Designing a nanobody against PTS lactose/cellobiose transporter subunit IIA

The target was PTS lactose/cellobiose transporter subunit IIA from Eubacteriales: MDTNQELIVMELVVNAGEGRSFAMEALKAARTGDFEKAGQLVKQSEQAIQNAHRSQIDIISKEAGGEPFPMSLLMVHAQDHVMTAMTVLELAKEMIQMYQMIQKKGE

The starting nanobody, numbered sequentially along its chain: QVQLQESGGGLVQAGGSLRLSCAASGSVSGIESMGWYRQAPGKQREFVAISIFGYTYYAGSVKGRFTISRDNAKNTVYLQMNSLEPEDTAVYYCNVEDGFYFYWGQGTQVTVSA

Co-folded model of the target and the binder:
Amino acid sequence: MDTNQELIVMELVVNAGEGRSFAMEALKAARTGDFEKAGQLVKQSEQAIQNAHRSQIDIISKEAGGEPFPMSLLMVHAQDHVMTAMTVLELAKEMIQMYQMIQKKGE
Amino acid sequence: QVQLQESGGGLVQAGGSLRLSCAASGSVSGIESMGWYRQAPGKQREFVAISIFGYTYYAGSVKGRFTISRDNAKNTVYLQMNSLEPEDTAVYYCNVEDGFYFYWGQGTQVTVSA
């Protein structure tokens, strides 16, 4: 994997990792009742994950055009960050709704 | 909750050297990676170097000039920057991944004069 390919992989890791981290912070905000902050953090998570997805599309498009991207442990690691970030974000959205329902019922 | 303390930035003439450090403290559960990013005025933050899985990776623009190293006992990452060029001028940010959380340092300014 050359230096330009390493940069692409590291951008995937960072964007997906930030997205995952924002989703976790959104859950923490919702747990303490700060649903405005939780909503803002969900949006930040969505934007970061969208940026990671664009990088994946670029890689897939080049591969479809005959420029394969080499598989490496670092690329696999980047991909696991993308998939776990997407999963954590979707679960965080569901859990935030559950915190809202719990707060409403406690009133 | 992890706090990051960056140090080692400053003003240096082209061809000079600087060594950045970043120490992680607080509720550290298991640091997966430690790395450095930089942002020049009017530009997007860009990757510089990372230490992950016992391996190191570098951006092409710094490869051969910068060396990342890590002291796991102190949860500290270092960036030795040699043969500095004016294009290396930026705010350098430490990044630490611990569990599902990313932590960023406050940034340290590196200025390379011609």

All structures and binding effects here are computational predictions, with no experimental measurements behind them.

The first variant combined I50D in the nanobody's CDR2 with F102W in CDR3 and was predicted to be neutral. Asp50 lay against the target's Met10, as isoleucine had. Trp102 kept phenylalanine's contacts with the target's Val14, Gly17 and Glu18 and its backbone hydrogen bond to Ser21, adding some packing there. The pose shifted, trading contacts elsewhere, and the starting sequence remained the working design.

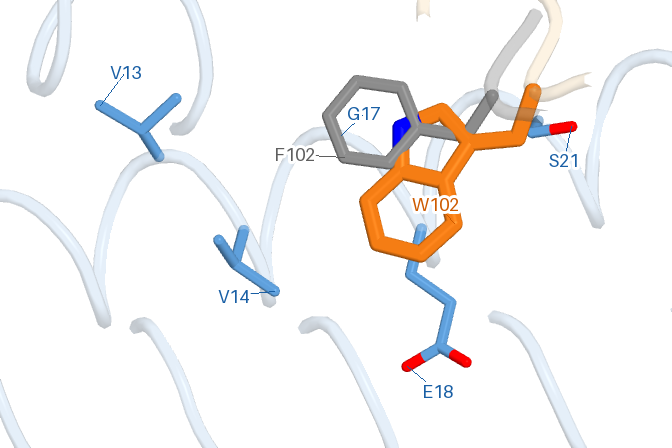
F102W beside the target's Val14, Gly17, Glu18 and Ser21, with the old side chain gray, the new one orange and target residues blue. In every panel, a dashed line is a polar contact in that particular model; some don't hold up in repeat predictions, and the text doesn't count them.

With F100V and Y101W, both in CDR3, the nanobody was predicted to bind more weakly. Phe100 had touched the target's Arg20, Met24 and Val88; the shorter valine lost Val88 but gained a backbone hydrogen bond to Arg20. Trp101 met the same target residues as tyrosine, Met24, Glu25 and Lys28. Either edit could have been responsible, and both were dropped.

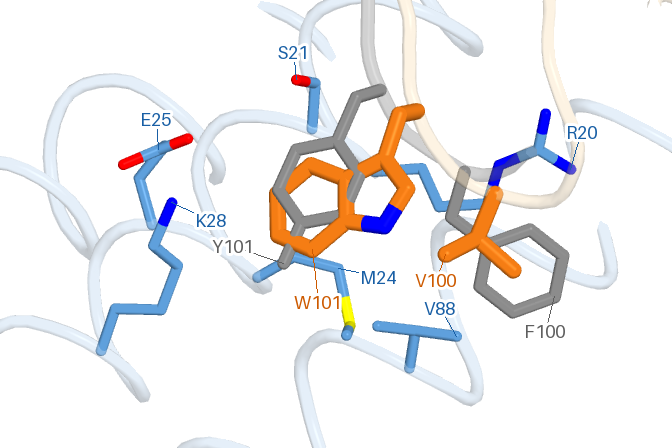
F100V and Y101W with the target's Arg20, Met24, Glu25, Lys28 and Val88.

Pairing A59F in CDR2 with F100L left predicted binding about the same. Ala59 had only grazed the target's Thr3 and Leu7, whereas phenylalanine rested on Thr3. Leu100 held on to the target's Arg20 and Met24 but gave up Val88, suggesting that this last contact was dispensable.

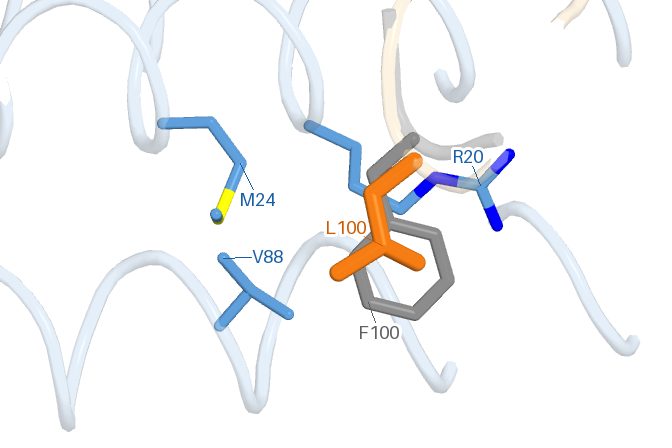
F100L near the target's Arg20, Met24 and Val88.

Y57F in CDR2 together with F102S was predicted to be deleterious. Phe57 kept tyrosine's contact with the target's Leu74 and also reached Met1, Glu6 and Val9. The small Ser102 preserved the backbone bond to the target's Ser21 but lost Val14. Elsewhere, the nanobody's Glu97 lost its salt bridge to the target's Arg20 and its hydrogen bond to His81, which may have outweighed the new contacts.

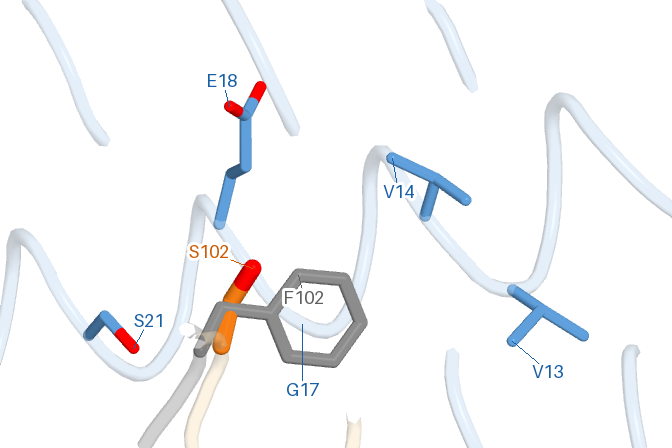
F102S with the target's Val14, Gly17, Glu18 and Ser21.

A variant carrying E32D in CDR1 and A59L was predicted to be neutral. Glu32 had leaned on the target's His77 and hydrogen-bonded to it, while aspartate, one carbon shorter, found no steady partner. Leu59 settled against the target's Leu7. Either the two changes offset each other or neither mattered much.

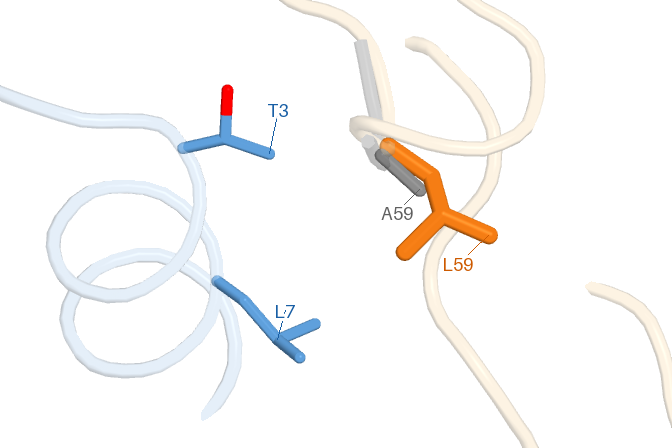
A59L beside the target's Thr3 and Leu7.

Predicted binding also held steady with G99E and F100L in CDR3. Glutamate might have paired with the target's positively charged Arg20, but it merely brushed that residue, as glycine had. Leu100 again retained the target's Arg20 and Met24 without Val88.

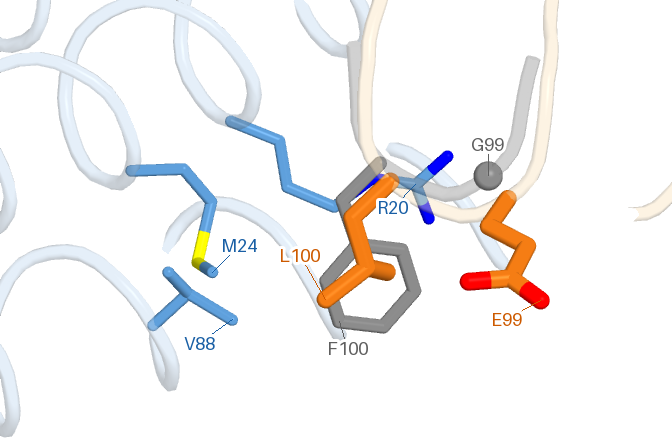
G99E and F100L near the target's Arg20, Met24 and Val88.

The CDR2 edits F53L and A59I made no clear difference to predicted binding. Phe53 had rested on the target's His77, a contact that leucine did not sustain, and Ile59 only skimmed the target's Leu7. The nanobody's Trp104 also lost its hydrogen bond to the target's Glu18. The ring at position 53 appeared to contribute little.

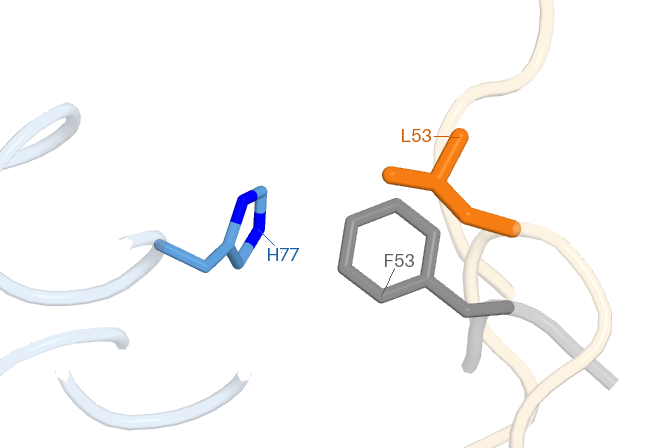
F53L beside the target's His77.

I52V in CDR2, combined with F100L, was predicted to be neutral. Trimming isoleucine to valine reduced packing on the target's His77 to glancing contact with His77 and Leu74, while Leu100 behaved as before. Leucine now looked like an adequate hydrophobic substitute at position 100, though with no sign of an advantage.

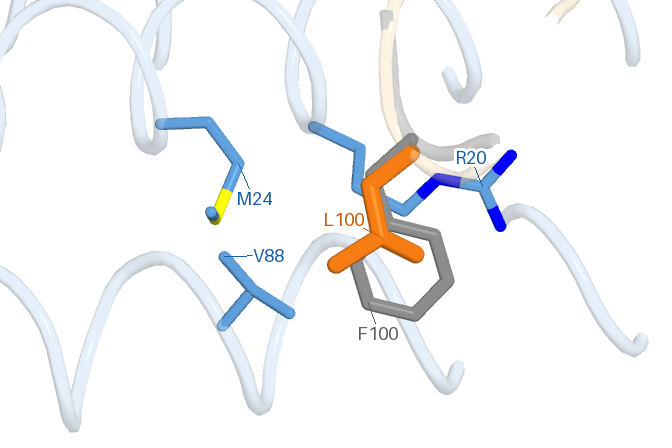
F100L with the target's Arg20, Met24 and Val88.

The variant with I50L and Y101W was predicted to bind more weakly. Leu50 maintained isoleucine's contact with the target's Met10. Trp101, however, touched only the target's Met24, where tyrosine had also covered Glu25 and Lys28. A poorer fit of the larger ring was plausible, although the edit was not tested alone.

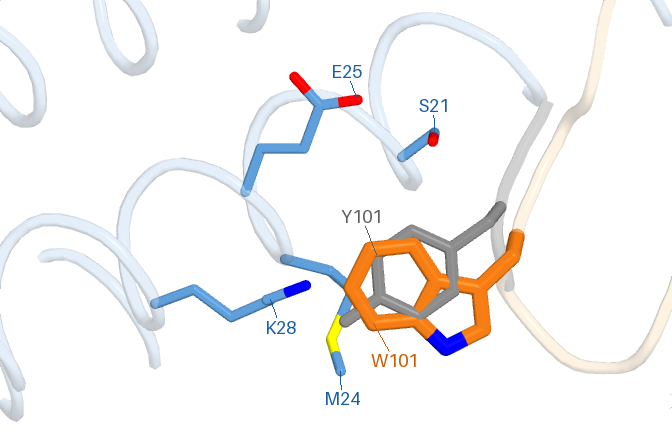
Y101W near the target's Met24, Glu25 and Lys28.

Bringing E32D and I50D together was predicted to have little effect. Asp32 again let go of the target's His77. Asp50 stayed against the target's Met10, and the nanobody's Ile52 now reached that methionine too, perhaps making up for the hydrophobic surface lost at position 50.

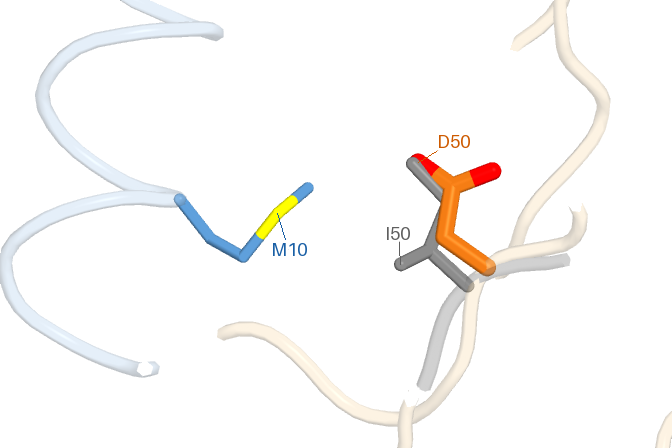
I50D beside the target's Met10.

E32I with F102R was predicted to be strongly deleterious. No reliable pose emerged, so the new contacts could not be read. Isoleucine could not have made Glu32's hydrogen bond to the target's His77, but losing that bond had been tolerated before. A long, charged arginine may have fitted badly where Phe102 lay over the target's Val14 and Gly17, even with Glu18 nearby.

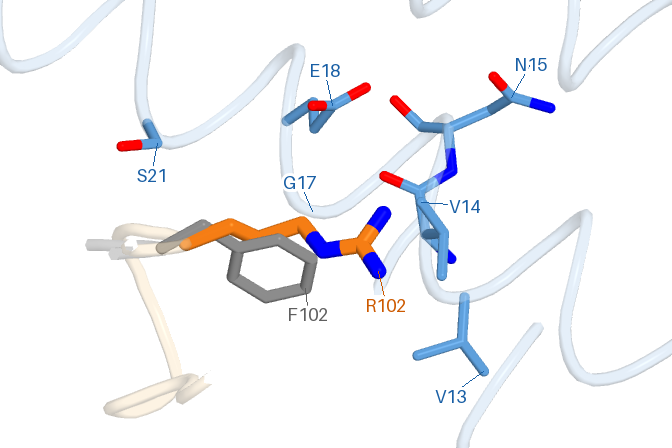
F102R near the target's Val14, Gly17, Glu18 and Ser21, with the variant laid onto the working design's pose.

For I52K and F102Q, the prediction was essentially unchanged binding. Lys52 kept isoleucine's contact with the target's His77 and added a hydrogen bond, while the nanobody's Glu32 lost its own. Gln102 gave up the target's Val14 but kept Gly17, Glu18 and the backbone bond to Ser21, and the nanobody's Phe100 gained a backbone bond to that same serine. Position 102 apparently did not require a ring.

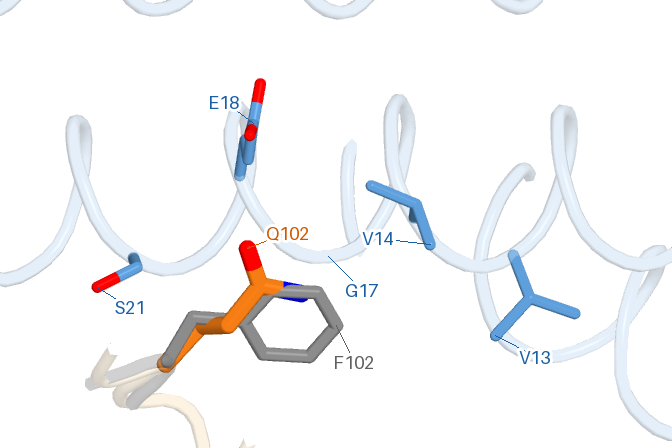
F102Q with the target's Val14, Gly17, Glu18 and Ser21.

Weaker binding was predicted for F100M with Y101W. The edits replaced neighboring rings that had shared the target's Met24, but the pose was too uncertain to show what took their place. Tryptophan at 101 had now accompanied a predicted loss with each of its partners, making it the likelier cause.

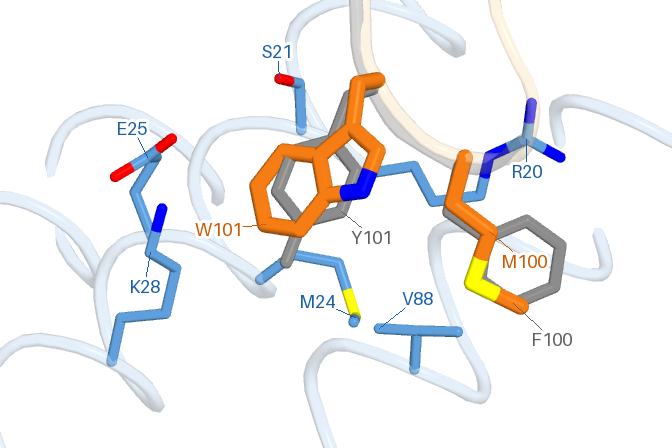
F100M and Y101W near the target's Arg20, Met24, Glu25, Lys28 and Val88.

A nanobody carrying E32A and Y101S was predicted to bind far more weakly, and it had no dependable pose. Alanine removed the group that bonded to the target's His77, and serine removed the ring that spanned Met24, Glu25 and Lys28. Given the earlier tolerance of Asp32, the missing tyrosine probably mattered more.

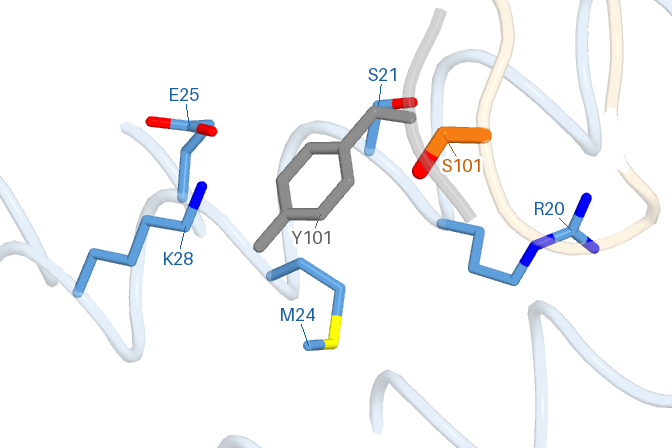
Y101S near the target's Met24, Glu25 and Lys28.

The CDR3 pair E97T and Y101Q was predicted to be deleterious. Short, uncharged threonine lost glutamate's salt bridge to the target's Arg20 and its hydrogen bond to His81, and Gln101 kept none of tyrosine's contacts. The pose shifted, also separating the nanobody's Arg45 from the target's Glu18. Both original side chains may have served as anchors.

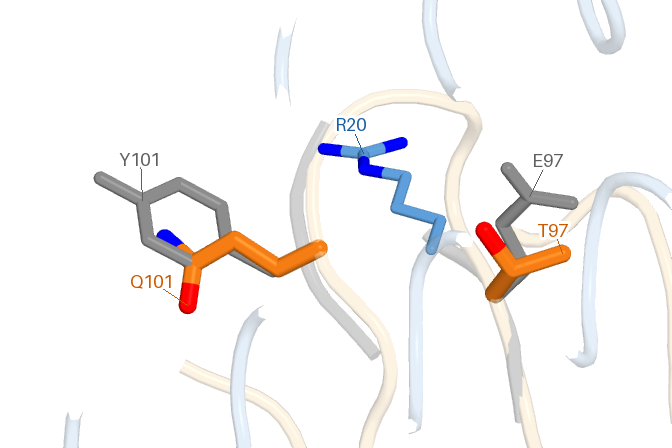
E97T and Y101Q near the target's Arg20, with the old binder laid onto the new pose.

Combining I50T with F102W gave a variant predicted to bind more weakly. Thr50 had only faint contact with the target's Met10 and Val14. In a shifted pose, Trp102 lay on the target's Gly17 and Ser21, without Val14, Glu18 or the backbone bond. Since F102W had been predicted to be neutral alongside Asp50, the difference traced to position 50, perhaps through its effect on how the nanobody sat.

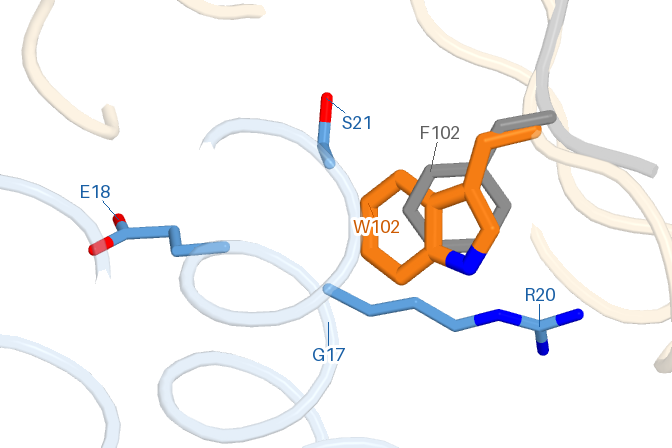
F102W near the target's Gly17, Glu18, Arg20 and Ser21, with the old binder laid onto the new pose.

F53P and Y55F in CDR2 were predicted to be beneficial. Pro53 gave up phenylalanine's contact with the target's His77, while Phe55 packed against the target's Leu74, where tyrosine had made no lasting contact. The nanobody's Tyr57 and the backbone of its Gly60 gained hydrogen bonds to the target's Glu6. Meanwhile, its Glu32 lost the bond to the target's His77, Ile50 left Met10 and Phe102 left Val14. Proline may have reshaped the loop, and a ring without a hydroxyl may have better suited the greasy leucine. Both edits went into the working design.

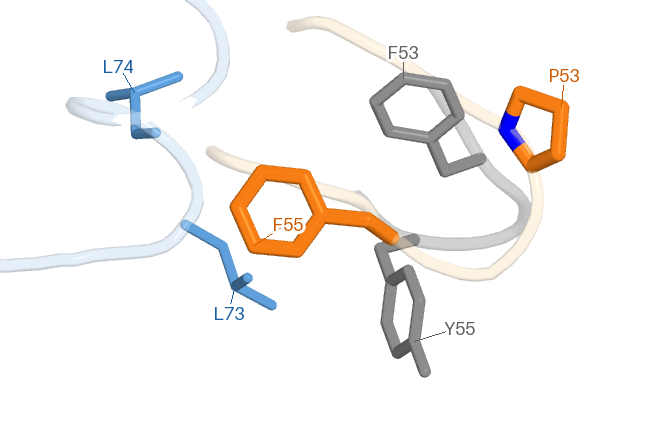
F53P and Y55F near the target's Leu73 and Leu74, with the old binder laid onto the new pose.

Adding S29T in CDR1 and F102M produced a variant predicted to bind more tightly than that new working design. Neither serine nor threonine at 29 steadily touched the target. Met102 matched phenylalanine's contacts with the target's Gly17, Glu18 and Ser21, so the local contacts did not explain the gain. In the framework, however, Arg45 formed a salt bridge with the target's Glu11 and Trp104 reached its Val14. Flexible methionine may have let these residues settle, though its effect was not isolated. Both edits were kept.

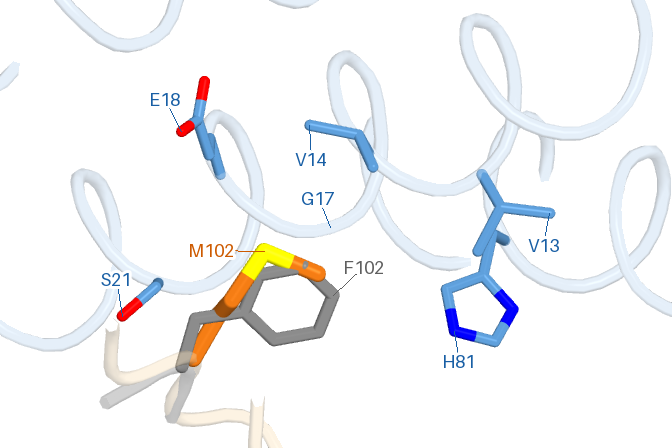
F102M with the target's Val14, Gly17, Glu18 and Ser21.

The best design carried S29T, F53P, Y55F and F102M. It had a confidently modelled interface and was predicted to bind far more tightly than the starting nanobody: QVQLQESGGGLVQAGGSLRLSCAASGSVTGIESMGWYRQAPGKQREFVAISIPGFTYYAGSVKGRFTISRDNAKNTVYLQMNSLEPEDTAVYYCNVEDGFYMYWGQGTQVTVSA

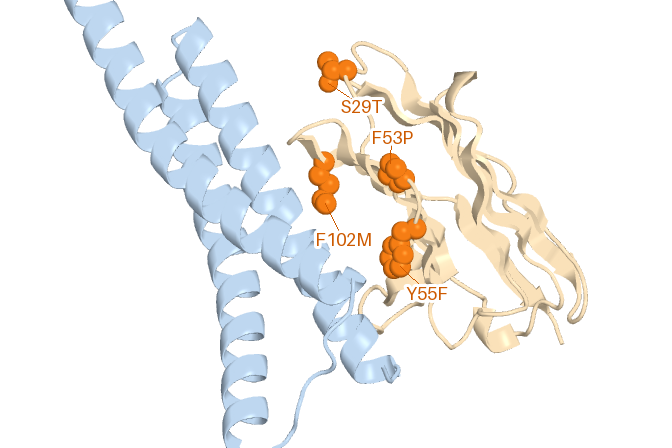
The final complex, with the target pale blue, the nanobody pale orange and side chains that differ from the start shown as orange spheres.

Against this largely helical surface, the predictions favored a CDR3 with Glu97 facing the target's Arg20 and His81, a sizeable hydrophobic residue at 100 against Arg20 and Met24, and Tyr101 across Met24, Glu25 and Lys28. At 102, the best design had an uncharged, flexible methionine over the target's Gly17 and Glu18, with its backbone bonded to Ser21.

In CDR2, they favored Pro53 together with Phe55, whose ring covered the target's Leu73 and Leu74. The nanobody's Ile52 lay on the target's His77, and its Tyr57 and neighboring Gly60 bonded to Glu6. The framework supplied aromatic Tyr37, Phe47 and Trp104 for the target's hydrophobic Met10 and Val14, a hydrogen bond from Trp104 to Glu18, and a positive Arg45 for Glu11.

With the caveat that every edit was tested in a pair, the predictions argued most consistently against replacing the nanobody's Tyr101, whether with a larger ring or a polar side chain. They also cautioned against shortening Glu97, placing serine or arginine at 102, and pairing Thr50 with Trp102. Extra bulk at 59 or a negative charge at 99 brought no predicted benefit.